The surface this nanobody covers on a PqqD family protein from Flavobacteriales combines an exposed strand, neighbouring loops and parts of helices. It mixes hydrophobic side chains with serines, glutamines and several arginines.

Target sequence: MDKKYFKLNVPIGTRIVSSRGDFVVEEVPDDAFDFFQRGSQWLSLVPEAVEGLSKLSETKLKSLLALKERQDMAEDVAIIQEALEQILLTRTETAEDKSKSQKKQEA

Starting nanobody: EVQLVESGGGLVQPGGSLRLSCAASGFTSDDYVIGWFRQAPGQEREFVALIPWSSGSADYSDSARGRFTISRDNAKNTVYLQMNSLKPEDTGVYFCAASDGDGYGSSDFFDYWGQGTQVTVSS

Folding the sequences together gives this model.
Amino acid sequence: MDKKYFKLNVPIGTRIVSSRGDFVVEEVPDDAFDFFQRGSQWLSLVPEAVEGLSKLSETKLKSLLALKERQDMAEDVAIIQEALEQILLTRTETAEDKSKSQKKQEA
Amino acid sequence: EVQLVESGGGLVQPGGSLRLSCAASGFTSDDYVIGWFRQAPGQEREFVALIPWSSGSADYSDSARGRFTISRDNAKNTVYLQMNSLKPEDTGVYFCAASDGDGYGSSDFFDYWGQGTQVTVSS
């Protein structure tokens, strides 16, 4: 996901400590999504992130949702839930098309 | 099911030393950050120190820097807080806490908490 979908959740100048290195927050990093999905709480989604999130798999979105729910990141939870809802609406339309073009059997 | 159990609290005279231990279990990776926080009656939890579980440098609050040392022993699944030159102002309940991936000196960023151990610095 593009870094434009993230915002800082801490002041500029905050020192972040991790097992992969320490750094001082100066901006949203180019790899913001990698930090976010690993559990970093100093990054948050902006409302426009629904567009980028809707391009992820349902499995990935459910994993992110569970993580951010556990972390009590309510604004991020709401944005992820909206993206899941958009995927479900698309799946309703795709289910009609699936009867014509794709065959999938449950194991 | 991360679990954190503090020990080593007690009564100590001003100028004394005390070592707190935090036994950790249930970690599913090496990416956790462990911290110590303290709370005096009627106060919010205050950051003391933090250290990454596997590698990296410790960080300290201004009040702890130079007097307290956080360290880890991964073979024993334990994090320590060595407290030297203790002052009455250090009195409070000391909590061990853990955060996924990274951390900084705010209790809001720590998701797992122990029950706390009392430290009292008094003559």
């Amino acid at each position: 996901m593009d870094k434009k979908y993230f915002k800082l959740n801490v002041p500029i100048g905050t020192r972040i400590v991790s097992s992969r290195g320490d750094f001082v927050v100066e901006e949203v990093p180019d790899d913001a999504f990698d930090f976010f999905q690993r559990g970093s709480q100093w990054l948050s989604l902006v409302p426009e992130a629904v567009e980028g999130l809707s391009k992820l798999s349902e499995t990935k979105l459910k994993s992110l949702l569970a993580l951010k729910e556990r972390q009590d990141m309510a604004e991020d939870v709401a944005i992820i839930q909206e993206a899941l809802e958009q995927i479900l609406l698309t799946r309703t339309e795709t289910a009609e098309d699936k009867s014509k073009s794709q065959k999938k059997q449950e194991a | 099911e991360v679990q954190l159990v503090e020990s080593g609290g007690g009564l100590v005279q001003p100028g004394g030393s005390l070592r707190l231990s935090c036994a950790a279990s249930g970690f599913t990776s090496d990416d956790y950050v462990i911290g110590w926080f303290r709370q005096a009656p009627g106060q919010e939890r205050e950051f003391v120190a933090l250290i990454p579980w596997s590698s990296g440098s410790a960080d300290y609050s201004d009040s702890a820097r130079g007097r307290f040392t956080i360290s880890r022993d991964n073979a024993k699944n334990t994090v320590y807080l060595q407290m030297n030159s203790l002052k009455p102002e250090d009195t409070g309940v000391y909590f061990c806490a853990a955060s996924d991936g990274d951390g900084y000196g705010s209790s809001d960023f720590f998701d797992y908490w122990g029950q706390g151990t009392q430290v009292t610095v008094s003559s």

All structures here are models, and every effect on binding is computed from them rather than measured. Residues are numbered sequentially along each chain, not by an antibody scheme. Each design is compared with the baseline, the best design up to that point.

## Design 1: D100E

The binder's Asp100, in CDR3, forms a salt bridge with target Arg70. What does lengthening it with D100E do?

Prediction: The modelled interaction gets stronger, and D100E joins the baseline. Glu100 keeps the bridge while binder Phe109 loses its packing on target Trp42, so the contacts do not explain the gain.

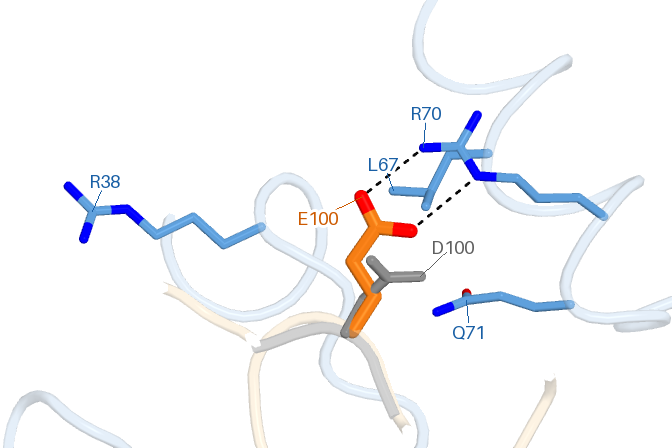
D100E near target Arg38, Leu67, Arg70 and Gln71, with the old side chain gray, the new one orange and target residues blue. In every panel, a dashed line is a polar contact in that particular model; the text goes by what most predictions agree on, which may be fewer bonds.

## Design 2: S55L and E100A

Ser55 in CDR2 hydrogen-bonds to the backbone of target Ser19, and binder Glu100 pairs with target Arg70. What if S55L and E100A make both nonpolar?

Prediction: The pair is predicted to diminish binding sharply and is dropped. No reliable binding mode emerges. Losing both polar contacts may be responsible, but the effects cannot be separated.

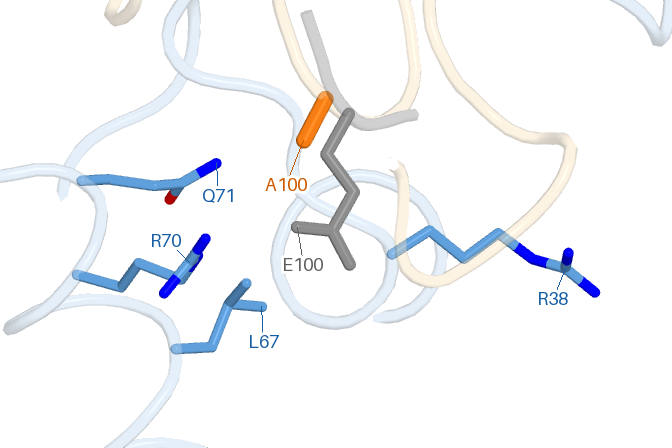
E100A beside target Arg38, Leu67, Arg70 and Gln71.

## Design 3: V33Q and D102T

Val33 in CDR1 grazes target Val17 and Ser18. Asp102 in CDR3 nestles against target Ile16, Ser18 and Ser40, hydrogen-bonding to Ser40 and Trp42. How do V33Q and D102T fare?

Prediction: They come out far behind in the prediction, and the baseline stays. The nanobody's placement becomes uncertain, and either mutation could be the cause.

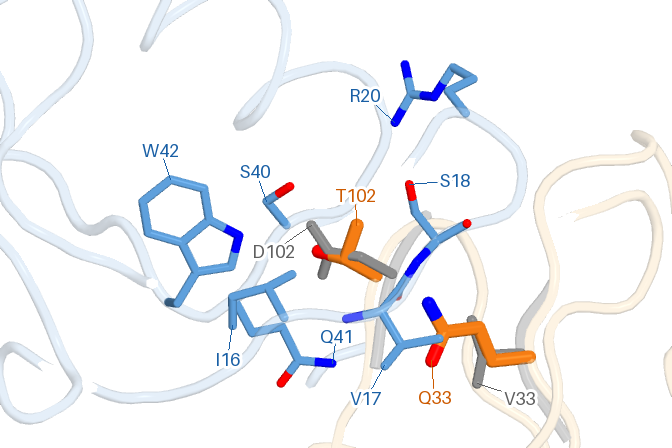
D102T and V33Q overlaid on the earlier pose, near target Val17, Ser18, Ser40 and Trp42.

## Design 4: D102L

Can D102L alone trade that aspartate's hydrogen bonds for hydrophobic packing?

Prediction: It is expected to reduce affinity greatly and is discarded. The model finds no convincing complex. Leucine has a similar shape but no side-chain acceptors, suggesting that the bonds to target Ser40 and Trp42 matter.

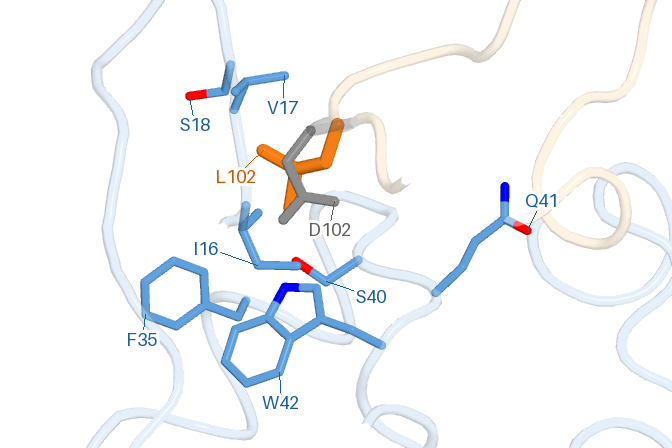
D102L among target Ile16, Ser18, Ser40 and Trp42.

## Design 5: G56A

Gly56 in CDR2 only brushes target Ser18. What happens when G56A adds a methyl group?

Prediction: The design underperforms in silico, so glycine stays. Ala56 has no stable target contact, and binder Ser55 loses its bond to target Ser19. Binder Ser57 now bonds to target Asp22, and binder Asp59 rests against target Arg15, so the loop may be shifting into a less favorable shape.

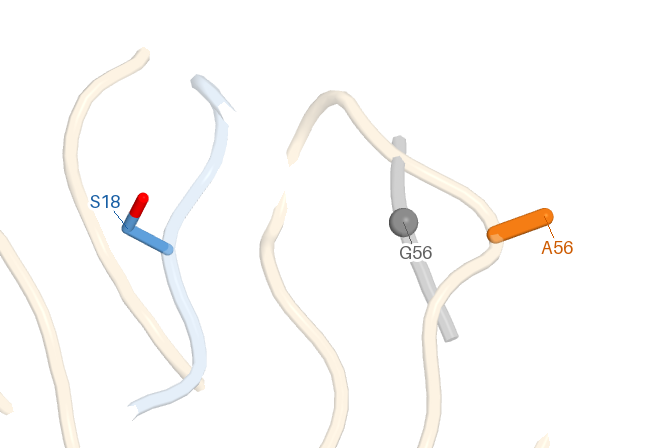
G56A next to target Ser18.

## Design 6: E100R

The binder's Glu100 pairs with target Arg70. What does reversing its charge with E100R do?

Prediction: The modelled interaction gets weaker, and glutamate is retained. Arg100 merely skims the surface around target Arg38 and Gln71, although binder Tyr112 gains packing on target Arg70. The lost salt bridge and repulsion between arginines are likely causes.

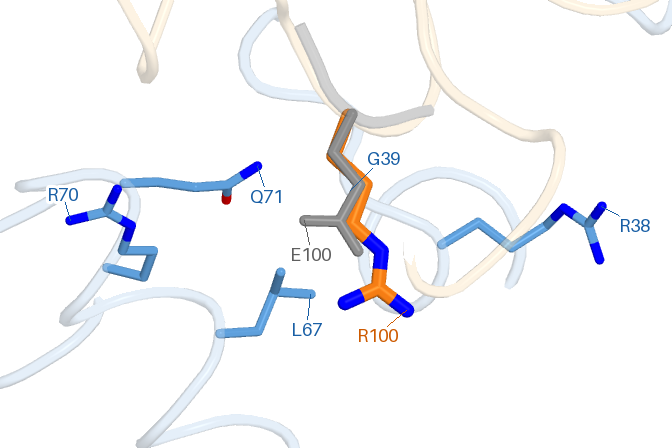
E100R near target Arg38, Arg70 and Gln71.

## Design 7: S55N

The binder's Ser55 bonds to the backbone of target Ser19. How does S55N, a larger polar residue, compare?

Prediction: Computed binding is essentially unchanged, as is the baseline. Asn55 makes only glancing contact with target Ser18 and Ser19, so the original bond seems dispensable.

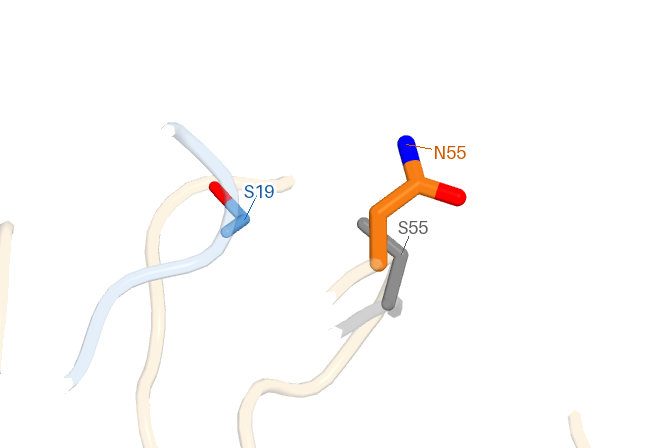
S55N beside target Ser19.

## Design 8: S99T and D108G

Ser99 and Asp108, both in CDR3, lightly touch target Gln41. What follows from S99T with D108G?

Prediction: The combination is predicted to diminish binding and is set aside. Thr99 bonds to target Gln41 as binder Asp111 lets go of it, Gly108 remains peripheral, and binder Phe109 regains target Trp42. Glycine might loosen the loop, but this design isolates neither mutation.

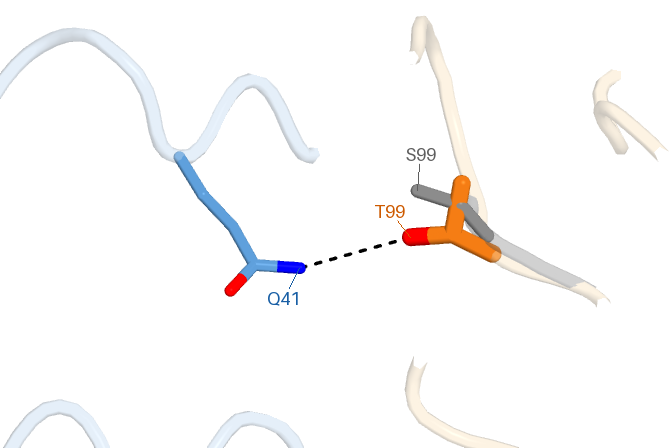
S99T with target Gln41.

## Design 9: F109L

Phe109 in CDR3 lies against target Val10 and Gln41, with a backbone hydrogen bond to the latter. Can the smaller side chain of F109L do that job?

Prediction: It underperforms badly in silico, so phenylalanine stays. No dependable pose remains, suggesting that this loop patch needs the ring's size or flat face.

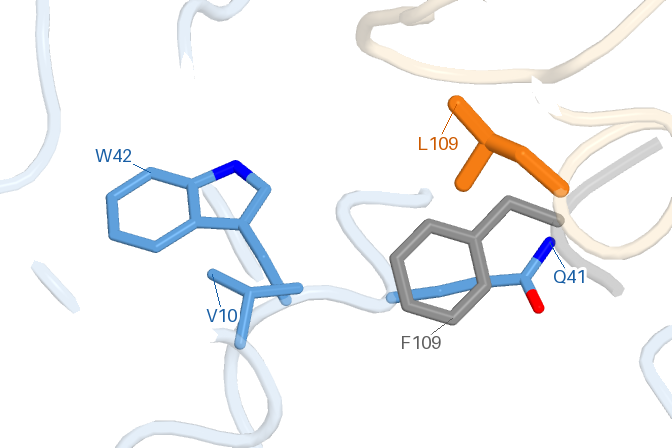
F109L near target Val10, Gln41 and Trp42.

## Design 10: E100T

What if E100T replaces the glutamate bridging to target Arg70 with a short, neutral side chain?

Prediction: The two come out about level in the prediction, and Glu100 stays. Thr100 hydrogen-bonds to target Arg70, and binder Tyr112 packs against that arginine. Together these may compensate for the missing charge.

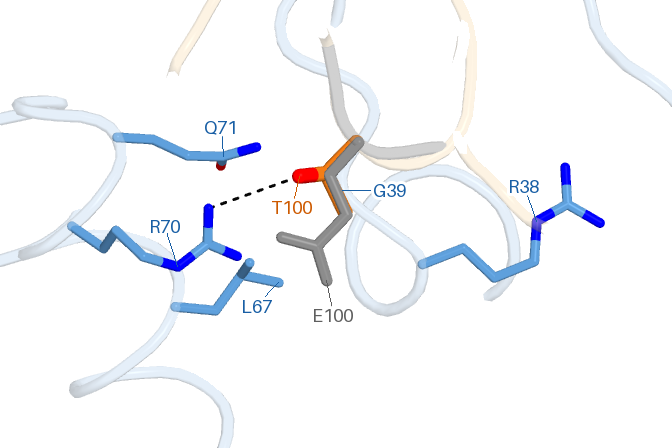
E100T beside target Leu67, Arg70 and Gln71.

## Design 11: Y104I

Tyr104 in CDR3 covers target Val10, Thr14 and Ile16. What does swapping its ring for a branched chain, Y104I, do?

Prediction: Y104I is expected to enhance affinity and enters the baseline. Ile104 sits against target Thr14, Ile16 and Trp42. A compact aliphatic group probably fits this largely hydrophobic patch better.

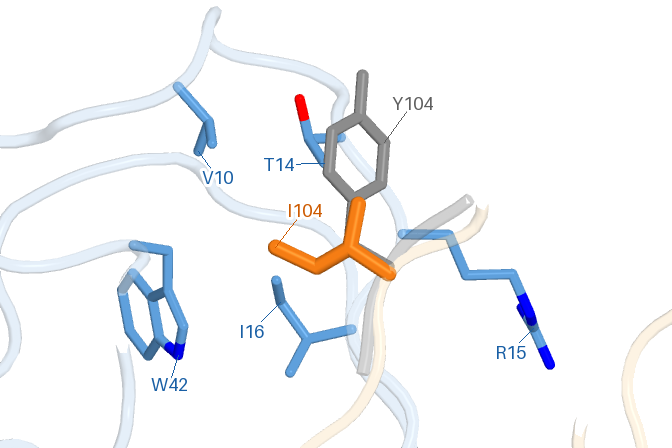
Y104I among target Val10, Thr14, Ile16 and Trp42.

## Design 12: D111Q

Asp111 in CDR3 bonds to target Gln41 and leans on target Gln71. How does the longer, neutral D111Q fare?

Prediction: It outperforms the baseline in silico and is carried forward. Gln111 keeps both contacts. Binder Ser99 gains a bond to target Gln41, binder Glu100 a backbone bond to target Gln71, and binder Asp102 packing on target Trp42. These may outweigh binder Gly101 losing its backbone bond to target Arg38, and binder Ile104 losing target Thr14 and Trp42.

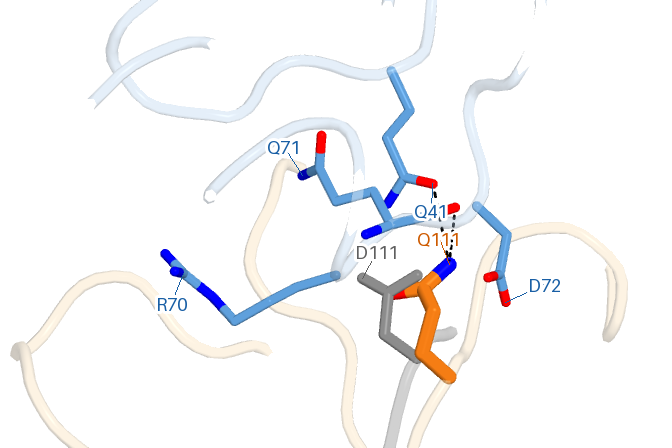
D111Q near target Gln41, Arg70 and Gln71.

## Design 13: S54I and S99T

Ser54 in CDR2 grazes target Ser19, while binder Ser99 now bonds to target Gln41. What do S54I and S99T do together?

Prediction: They are predicted to boost binding, and both are kept. Ile54 has no lasting target contact, Thr99 holds target Gln41, and binder Gln111 moves its hydrogen bond to target Gln71. Giving each target glutamine its own partner may help, though neither mutation can be credited alone.

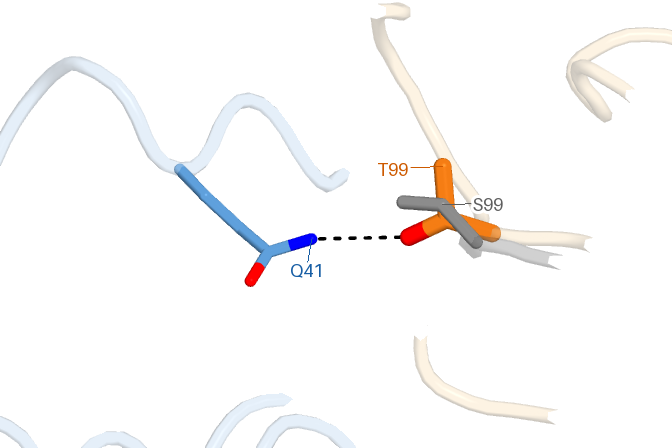
S99T beside target Gln41.

## Design 14: Q111N

The binder's Gln111 both touches and hydrogen-bonds to target Gln71. What does shortening it with Q111N change?

Prediction: The modelled interaction weakens, so glutamine remains. Asn111 still rests on target Gln71 but bonds to the backbone of target Arg70 instead, perhaps lacking the reach for the earlier arrangement.

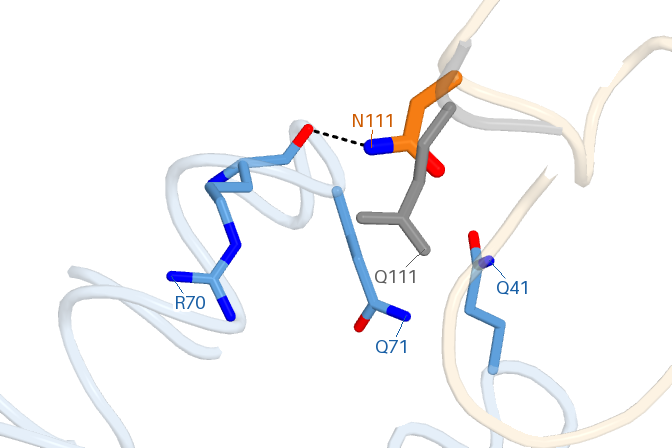
Q111N near target Gln41, Arg70 and Gln71.

## Design 15: S55G

What if S55G removes the binder side chain that bonds to the backbone of target Ser19?

Prediction: Expected affinity holds about steady, and the baseline keeps serine. Gly55 hardly contacts target Ser19, but binder Gly56 forms a backbone-to-backbone bond with it, possibly as a substitute.

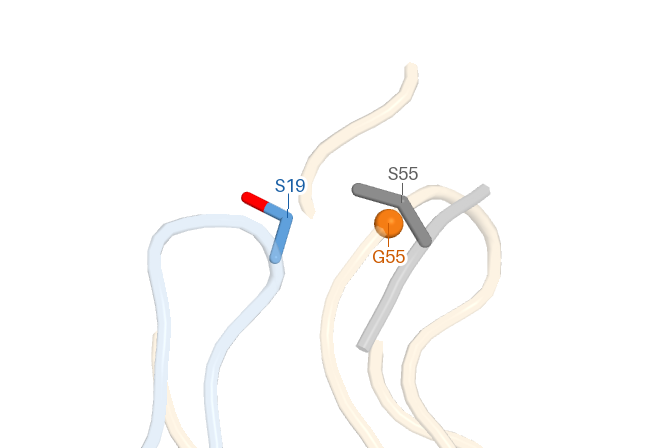
S55G next to target Ser19.

## Design 16: L50Y and P52S

In CDR2, Leu50 rests on target Val17, and Pro52 spans target Val17, Ser18 and Ser19. How do L50Y and P52S compare?

Prediction: The pair comes out behind in the prediction and is dropped. Tyr50 still covers target Val17, and binder Ser52 and Ser55 bond to the backbone of target Ser18. Target Ser19 gains packing but loses its bonds with binder Asp31 and Ser55. Either tyrosine's bulk or the loss of rigid proline could drive this rearrangement.

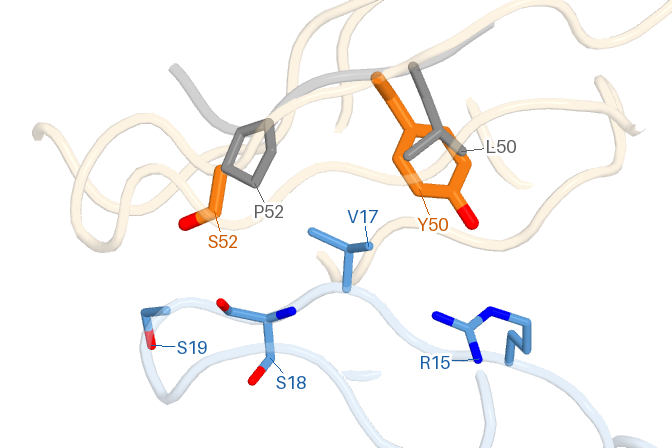
P52S and L50Y along target Arg15, Val17, Ser18 and Ser19.

## Design 17: E100S and G101L

In CDR3, Glu100 bridges to target Arg70, and Gly101 skims the surface around target Arg38 and Gly39. What do E100S and G101L bring?

Prediction: They are expected to reduce affinity, and neither is kept. Leu101 presses against target Arg38 and Gly39, but Ser100 makes no bridge. Binder Asp31 and Ser55 release target Ser19, and binder Gln111 bonds to target Gln41 instead of Gln71. The added packing apparently cannot repay these changes, though each mutation's share is unknown.

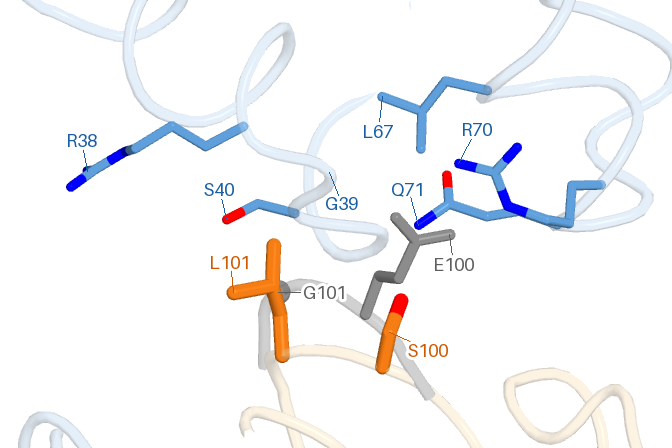
G101L and E100S near target Arg38, Gly39, Arg70 and Gln71.

## What the predictions favor

The best design overall is design 13, carrying S54I, S99T, D100E, Y104I and D111Q. Its modelled interaction is far stronger than the starting nanobody's, and its interface is predicted with confidence.

Final nanobody: EVQLVESGGGLVQPGGSLRLSCAASGFTSDDYVIGWFRQAPGQEREFVALIPWISGSADYSDSARGRFTISRDNAKNTVYLQMNSLKPEDTGVYFCAATEGDGIGSSDFFQYWGQGTQVTVSS

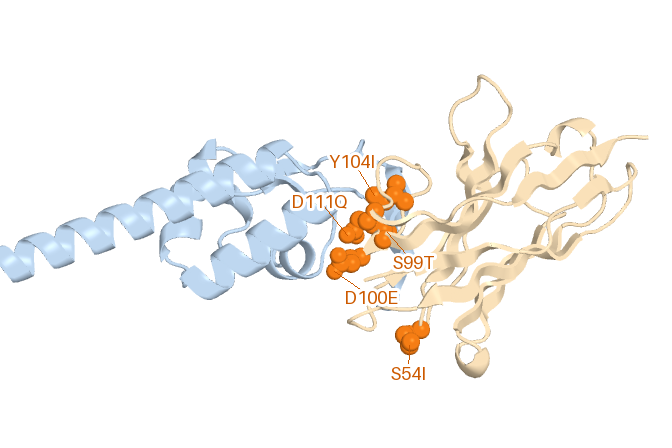
The final complex, with the target pale blue, the binder pale orange and side chains that differ from the start as orange spheres.

CDR3 carries most of the interface. The predictions favor Asp102 there, which hydrogen-bonds to target Ser40 and Trp42 and, in the final model, bridges to target Arg20. They also favor the ring of binder Phe109 over target Val10 and Gln41, and a compact binder Ile104 against target Ile16. Next to it, binder Gly103 pairs its backbone with target Val17.

Toward the helices, polar partners are preferred: binder Glu100 for target Arg70, with threonine about as good, and the long, neutral binder Gln111 for target Gln71. Binder Thr99 engages target Gln41 in the nearby loop.

In CDR2, the predictions favor keeping Leu50 and Pro52 over target Val17, along with a flexible binder Gly56, while binder Asp59 pairs with target Arg15. Position 55 tolerates serine, asparagine or glycine.

The binder mutations to avoid, as modelled, are above all leucine at 102 or 109, followed by a positive charge at 100, a shorter amide at 111 and even a methyl group at 56.